# Editing a minibinder against a Corynebacterium DUF3151 domain-containing protein

Target sequence: MAEQIRHSRDLFGAEHPEVRLPQELASSIPAEGAAGAGTAQSRESLEAAVSENLKDSGAWAALAEVLLAEGQSVQAYACARTGYHRGLDALRGNGWRGTGPVPWDHEPNQGVLRAIGALVQTARALGEDDEVVRCLNLLHDCDPAAAPALGLDGSGKKADSKPISEPGATPPAES

Starting minibinder: MLSEEEIREIFEKAADNPWALDLLLVIFLMYRPPEEGKSSEEGDLEILRLWREVYRKHAKERGWF

Backbone model:
């Protein structure tokens, strides 16, 4: 299913190209962990940002983070996934083959890395543990510095978040 | 109001690639009208379930993640 992400070992350079996205793909929304960390944006502002550029993975990630903080975990998850897939398309369009370095310190890469981090957080909120593990591994494969820069701990929680024991374990209310 | 079957069919039509399917999930979650006797969270989970059925089918066939 997701084996394309971890295709081969690092001994084959052509299979693990480093990707540095071009500057025009830098997000309109700076990541909070970047040097000179950005200011929090309103939900309305972020909805406008994604509407103006549906490929802006950092804007999708920022929207997911705001929605998650508001308790809208399912909406946040959908936004994180959108940013994630748009970001992966951008990586693939620039030589990424499913694995290899995507350096965090290169600003245009921060949007997709933030979207992967948002997917970790939102998948965890929904109890999607396999997705959490897969996305944490992907983020680490891209750059081991990315999760710390995004403020994520090893479990995929924001370092500053309150402990939340399994509130999403409610069975479906389907009748 | 769209039925579950109609929503599923709309998701199926968008299943050419994963980001289009994700975006359609956003649209249904954030812009659907509220339903009487059902919390917004309950409605979100029902939409998510339908989306997951379509997503998992196509992800398996095409290697999405």
């Amino acid at each position: 299913m997701a084996e394309q992400i971890r295709h081969s070992r690092d001994l084959f350079g052509a299979e693990h190209p480093e990707v540095r996205l071009p500057q025009e793909l830098a997000s309109s929304i700076p990541a909070e962990g970047a040097a000179g960390a950005g200011t929090a944006q309103s939900r309305e502002s972020l909805e406008a940002a994604v509407s103006e550029n549906l490929k802006d993975s950092g804007a999708w990630a920022a929207l997911a983070e705001v929605l998650l903080a508001e308790g809208q975990s399912v909406q946040a998850y959908a936004c994180a996934r959108t940013g994630y897939h748009r970001g992966l398309d951008a990586l693939r369009g620039n030589g990424w083959r499913g694995t290899g370095p995507v350096p965090w310190d290169h600003e245009p890469n921060q949007g997709v890395l933030r979207a992967i981090g948002a997917l970790v957080q939102t998948a965890r909120a929904l109890g999607e543990d396999d997705e959490v593990v897969r996305c944490l591994n992907l983020l680490h494969d891209c750059d081991p510095a990315a999760a710390p820069a995004l403020g994520l701990d090893g479990s995929g929680k924001k370092a500053d978040s309150k402990p939340i024991s399994e509130p999403g374990a409610t069975p479906p209310a389907e009748s | 109001m769209l039925s579950e079957e109609e929503i599923r069919e709309i998701f199926e039509k968008a299943a050419d690639n994963p980001w289009a399917l994700d975006l359609l999930l956003v649209i249904f979650l954030m812009y659907r009208p509220p339903e009487e006797g059902k919390s917004s969270e309950e409605g979100d989970l029902e939409i998510l379930r339908l989306w997951r059925e379509v997503y998992r089918k196509h992800a398996k066939e095409r290697g999405w993640f």

All structures and binding outcomes here are computed rather than measured.

## Step 1

Problem: Is predicted binding preserved in the E4K, W19T variant?

Solution: No, it is reduced, so the starting design remains the parent, the best design so far. Binder Trp19, on helix 2, lies against target Arg86. Threonine keeps that contact but offers less surface, a plausible cost. Position 4 has no lasting contact, though its effect is not separated out.

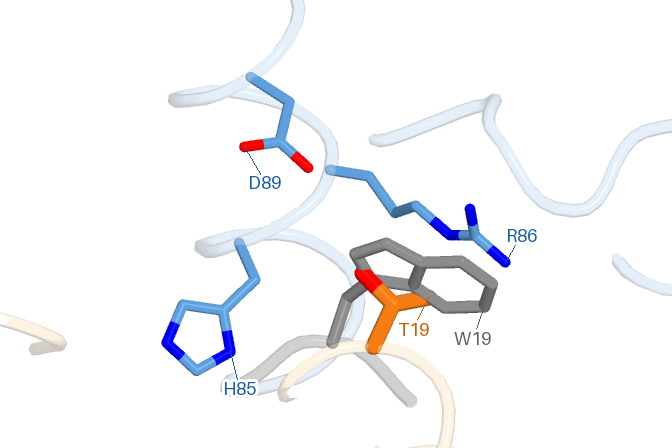
W19T near target His85, Arg86 and Asp89, with the old side chain gray, the new one orange and target residues blue. Only one of the repeated predictions is pictured each time, with dashes for its possible hydrogen bonds; some don't hold up in repeat predictions, and the text doesn't count them.

## Step 2

Problem: Is the E4Q, D22K variant predicted to be a poorer binder than the parent?

Solution: Yes, far poorer, with no reliable bound structure. In the parent, Asp22 on helix 2 forms a salt bridge with target Arg81, hydrogen-bonds to His85 and touches Thr82. Lysine would bring a positive charge beside that arginine, a likelier cause than the edit away from the interface at position 4.

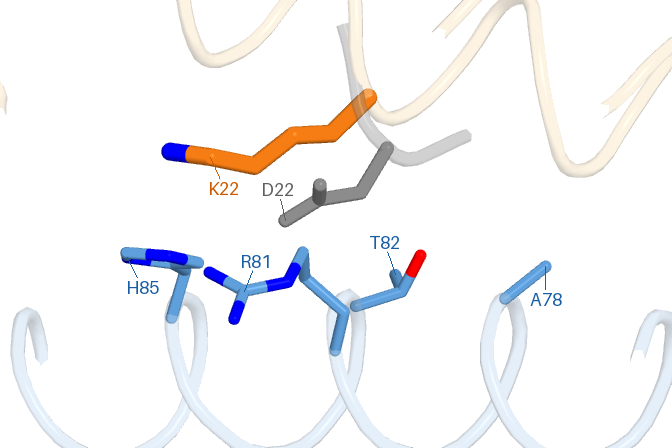
D22K beside target Ala78, Arg81, Thr82 and His85.

## Step 3

Problem: Plainly, do L23M, L25N and V26A help or harm binding?

Solution: They harm predicted binding greatly, leaving the binder's placement uncertain. On the parent's helix 2, Leu23 meets target Trp60, Leu25 meets target Ala78, and Val26 nestles among target Trp60, Ala78 and Cys79. A polar asparagine and a smaller alanine probably cover this nonpolar patch poorly, but no single edit can be blamed.

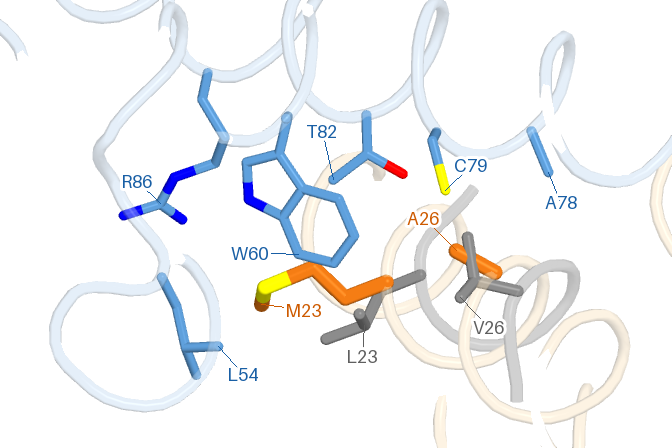
V26A and L23M near target Trp60, Ala78, Cys79 and Thr82.

## Step 4

Problem: What do D22N, E42D and R49N do to affinity for the target?

Solution: They lower predicted affinity sharply, and no dependable complex emerges. Binder positions 42 and 49, on helix 3, have no stable target contacts in the parent. Asparagine resembles Asp22 in shape but lacks its charge, so losing the salt bridge to target Arg81 may be the cost.

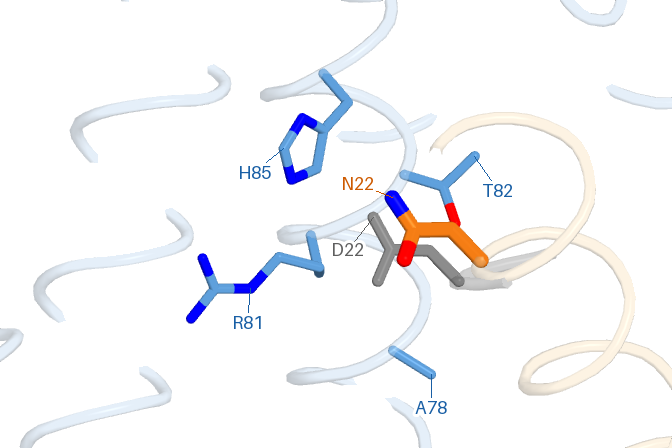
D22N beside target Ala78, Arg81, Thr82 and His85.

## Step 5

Problem: Is predicted binding preserved in the K38G, F65P variant?

Solution: Preserved and improved, and both edits are carried forward. The binder's terminal Phe65 rests against target Tyr84 and Arg134, with a backbone hydrogen bond to His85. Proline only grazes target Arg81, Tyr84, His85 and Leu88, while loop position 38 stays off the interface. Binder Leu45 gains contact with target Val74, and binder Trp51 loses target Tyr77. These contacts do not readily explain the gain.

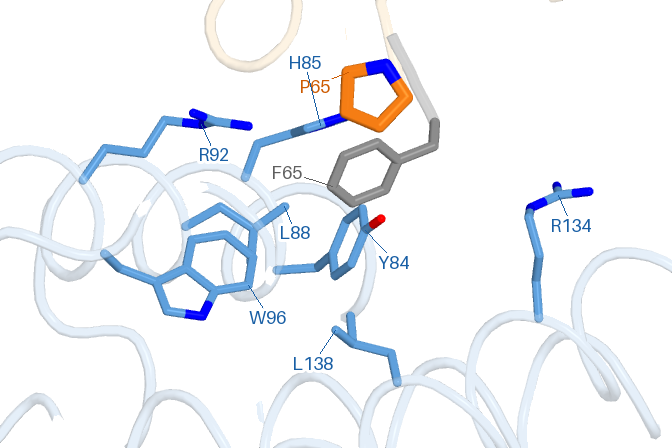
F65P near target Tyr84, His85, Leu88 and Arg134.

## Step 6

Problem: Is the L25F, P33E variant a poorer binder than the parent?

Solution: No, it is predicted to be about equivalent, and the parent stays. Binder Leu25 touches target Ala78, while phenylalanine also reaches Val74 and Tyr77. Binder Trp51 regains target Tyr77, but binder Leu45 loses target Val74, so the packing changes may cancel. The new Glu33 on helix 2 finds no steady partner.

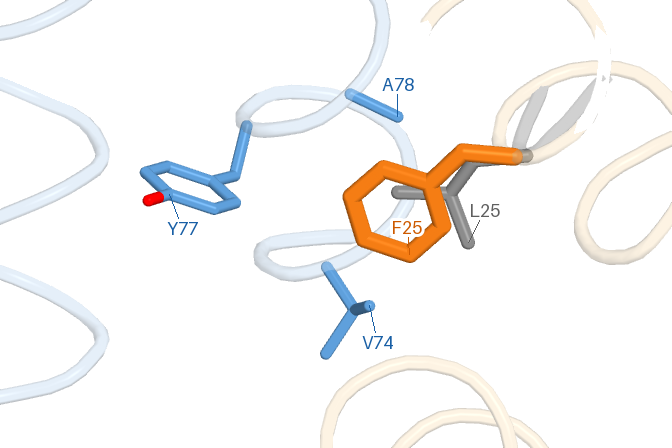
L25F beside target Val74, Tyr77 and Ala78.

## Step 7

Problem: Do L48F and W51Q help or harm binding?

Solution: They harm it severely in the prediction. On helix 3, Phe48 keeps leucine's contacts with target Val74 and Tyr77 and adds Leu126, but Gln51 gives up tryptophan's packing against target Arg81. Binder Arg52 loses its salt bridge to target Glu128 and sits near the like-charged Arg81, while binder Asp44 and Leu45 leave target Val74. Together the edits seem to unseat this helix.

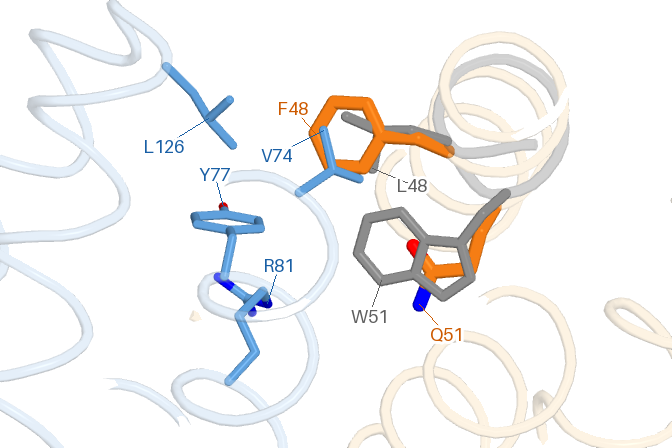
L48F and W51Q near target Val74, Tyr77, Arg81 and Leu126.

## Step 8

Problem: What do M30R, P33E and W51Y do to affinity?

Solution: They raise predicted affinity, and all three enter the parent. On helix 2, Met30 lies against target Glu47, Leu67 and Gln75. Arginine instead forms a salt bridge with Glu47, despite the nearby positive charge of target Arg43. Binder Tyr51 hydrogen-bonds to target Arg81, where tryptophan only packed, and binder Glu33 has no lasting contact. The new polar pairings plausibly explain the gain, though neither is tested alone.

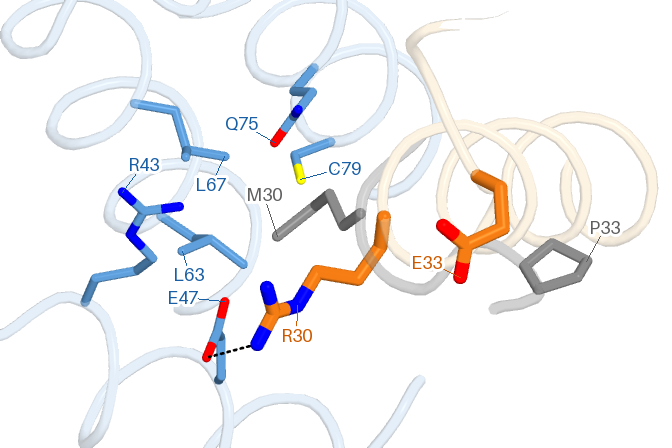
M30R and P33E near target Arg43, Glu47, Leu67 and Gln75.

## Step 9

Problem: Is predicted binding preserved with L25F and R62H?

Solution: No, it is reduced. Binder Phe25 again extends beyond target Ala78 to Val74 and Tyr77, and position 62 stays out of contact. This time binder Asp22 loses its salt bridge to target Arg81, and binder Val26 loses target Trp60. Given step 6, any cost of the larger ring seems to depend on its surroundings.

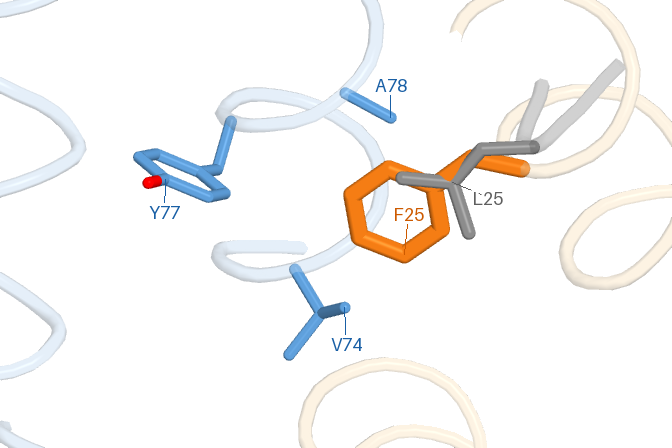
L25F with target Val74, Tyr77 and Ala78.

## Step 10

Problem: Is the L45F, Y55R variant predicted to bind more poorly than the parent?

Solution: Yes, much more poorly, and it cannot be placed reliably. On the parent's helix 3, Tyr55 both packs against and hydrogen-bonds to target Arg81 and His85. Arginine there could repel Arg81, while phenylalanine at binder position 45 could crowd target Val74, which leucine touches.

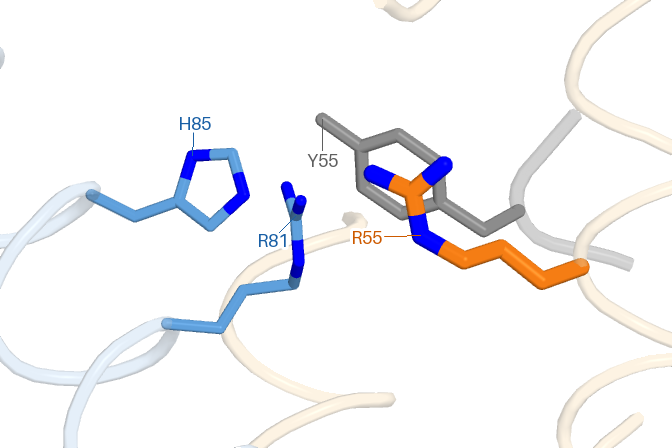
Y55R beside target Arg81 and His85.

## Step 11

Problem: Plainly, do D22N, L23Q and L25F help or harm?

Solution: They do great harm to predicted binding, and no trustworthy pose results. The binder gives up the charge paired with target Arg81, puts polar glutamine where leucine met target Trp60, and adds bulk over target Ala78. Any of these could contribute.

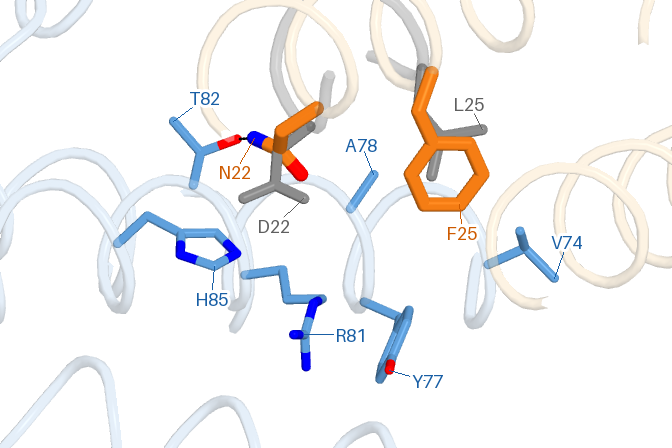
D22N and L25F near target Tyr77, Ala78, Arg81 and His85.

## Step 12

Problem: What do V26I, D44E and L48M do to affinity?

Solution: They lower predicted affinity greatly. Yet binder Ile26 keeps valine's partners, Glu44 adds a hydrogen bond to target Gln75, and Met48 adds contact with target Leu126. Only binder Pro65's contact with target His85 disappears. The contacts do not explain so large a drop, although longer side chains may strain a snug fit.

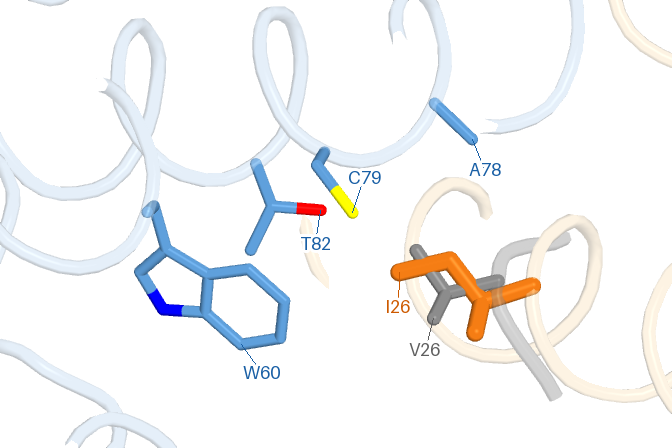
V26I among target Trp60, Ala78, Cys79 and Thr82.

## Step 13

Problem: Is predicted binding preserved in the D22W, P65E variant?

Solution: No, it falls steeply, with no convincing bound arrangement. Tryptophan at binder position 22 cannot form the salt bridge to target Arg81 and is probably too bulky. Glutamate also replaces the proline that lies against target Tyr84, His85 and Leu88 in this parent.

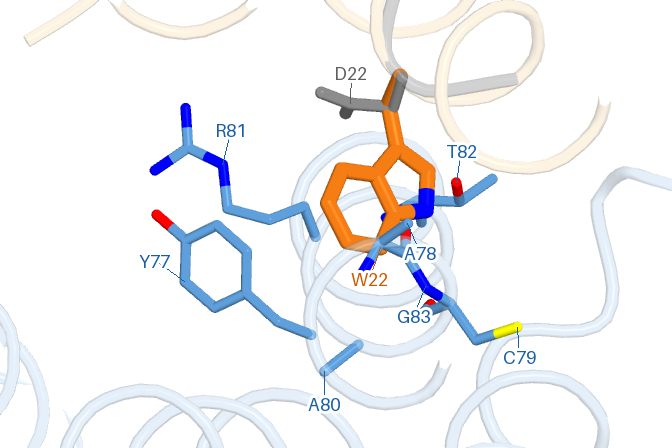
D22W, laid onto the parent's pose, near target Ala78, Arg81 and Thr82.

## Step 14

Problem: Is the D22T, L25I, L45E variant a poorer binder than the parent?

Solution: Yes, far poorer by prediction, and its position on the target is unresolved. Threonine removes the charge facing target Arg81, isoleucine changes the branching over target Ala78, and glutamate puts a charge by nonpolar target Val74. Their effects cannot be separated.

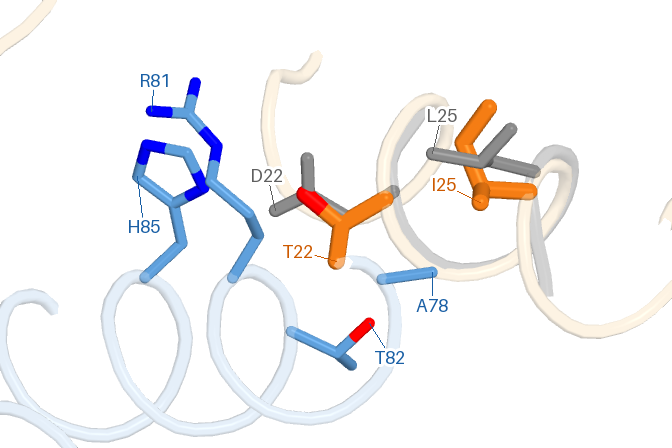
D22T and L25I, laid onto the parent's pose, near target Ala78, Arg81, Thr82 and His85.

## Step 15

Problem: Do D44E and Y55V help or harm binding?

Solution: They harm predicted binding badly, leaving no reliable complex. Valine lacks the ring and hydroxyl with which binder Tyr55 engages target Arg81 and His85. However, D44E, beside target Val74, also accompanies the large drop in step 12, so either edit may matter.

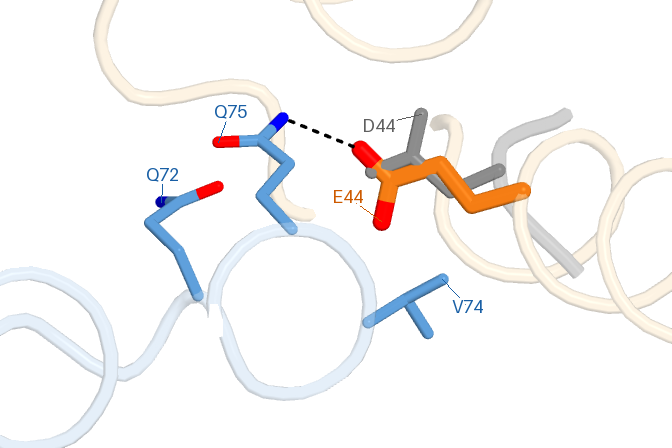
D44E beside target Gln72, Val74 and Gln75.

## Step 16

Problem: What do P34K and D44N do to affinity?

Solution: They raise predicted affinity, and both join the parent. Binder Asn44 touches target Val74 as aspartate did, and position 34 has no steady contact before or after. The difference appears at binder Glu33, which now forms a salt bridge with target Arg43 and a hydrogen bond with target Gln75. Replacing the neighbouring proline may let this end of helix 2 settle differently, though neutralizing position 44 could also help.

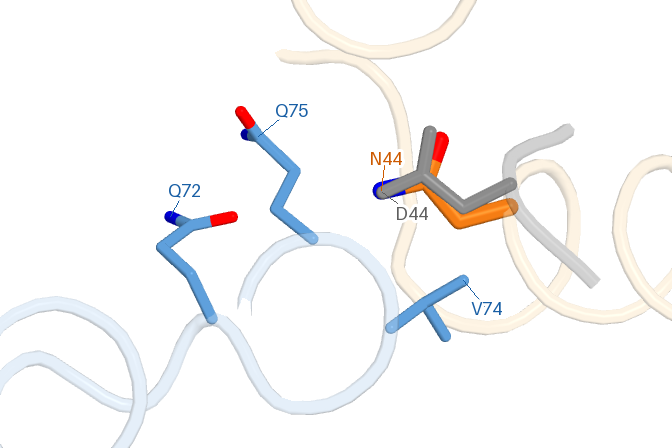
D44N beside target Gln72, Val74 and Gln75.

## Step 17

Problem: Is predicted binding preserved with R30F, E33R and L45E?

Solution: No, it is greatly reduced. Binder Phe30 trades the salt bridge with target Glu47 for packing against Glu47, Leu67, Gln75 and Cys79. Binder Arg33 faces target Arg43 with a like charge, and binder Glu45 loses target Val74. The added packing apparently cannot offset these losses.

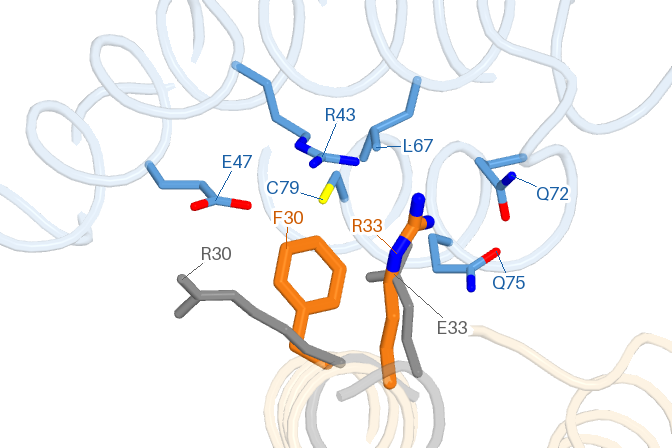
R30F and E33R near target Arg43, Glu47, Leu67 and Gln75.

## Step 18

Problem: Is the D22P, E33L variant predicted to be a poorer binder than the parent?

Solution: Yes, a much poorer one. Binder Pro22 still touches target Arg81 and Thr82 and gains a backbone hydrogen bond to Thr82, but aspartate's salt bridge and its hydrogen bond to target His85 are gone. Binder Leu33 merely brushes target Arg43. Losing both charge pairs is the likely cost, and proline may also distort the helix.

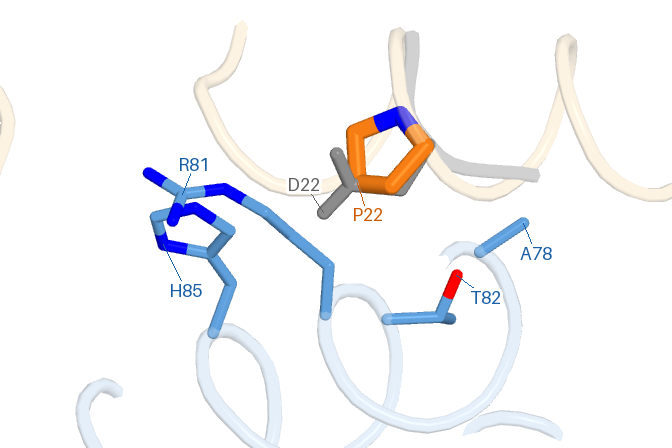
D22P beside target Ala78, Arg81, Thr82 and His85.

## Step 19

Problem: Plainly, do W19Q and P65Y help or harm?

Solution: They harm predicted binding, so the parent stays. Binder Gln19 keeps contact with target Arg86 and adds a hydrogen bond to Asp89. Binder Tyr65 exchanges proline's contact with target Leu88 for a backbone hydrogen bond to Tyr84. Meanwhile binder Asp22 loses its salt bridge to target Arg81, which may outweigh the new bonds.

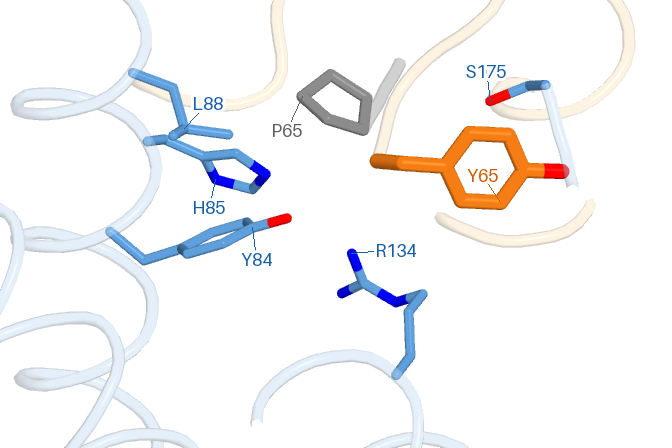
P65Y near target Tyr84, His85, Leu88 and Arg134.

## What this target wants

The best design comes from step 16 and carries M30R, P33E, P34K, K38G, D44N, W51Y and F65P. It is predicted to bind far better than the start, with a confidently modelled interface.

Final sequence: MLSEEEIREIFEKAADNPWALDLLLVIFLRYREKEEGGSSEEGNLEILRLYREVYRKHAKERGWP

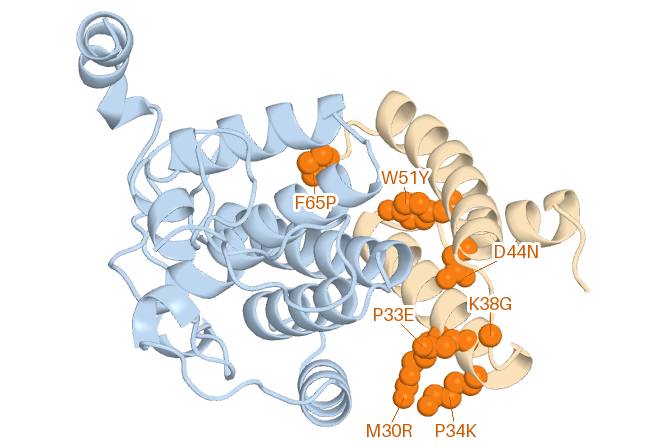
The final complex, with the target pale blue, the binder pale orange and side chains that differ from the start as orange spheres.

The predictions favor aspartate at binder position 22 and tyrosines at 51 and 55, gathered around target Arg81 and His85. Every variant replacing Asp22 or Tyr55 fares far worse, although each carries other edits too. They also favor complementary charges further along helix 2, with binder Arg30 facing target Glu47 and binder Glu33 facing target Arg43. The latter pair appears only once Lys34 and Asn44 are present.

Between these polar sites, the favored binder side chains are aliphatic and moderate in size: Leu23, Leu25, Val26, Leu29, Leu45 and Leu48 cover target Trp60, Val74, Tyr77, Ala78 and Cys79. At the edges, the best design keeps Trp19 against target Arg86, Arg52 paired with target Glu128, and Pro65 against target Leu88.

The predictions argue against positive charge at binder positions 22, 33 and 55, glutamate at 44 or 45, and polar replacements in the nonpolar patch. Larger side chains in that patch bring no predicted gain, even when they reach more of the target.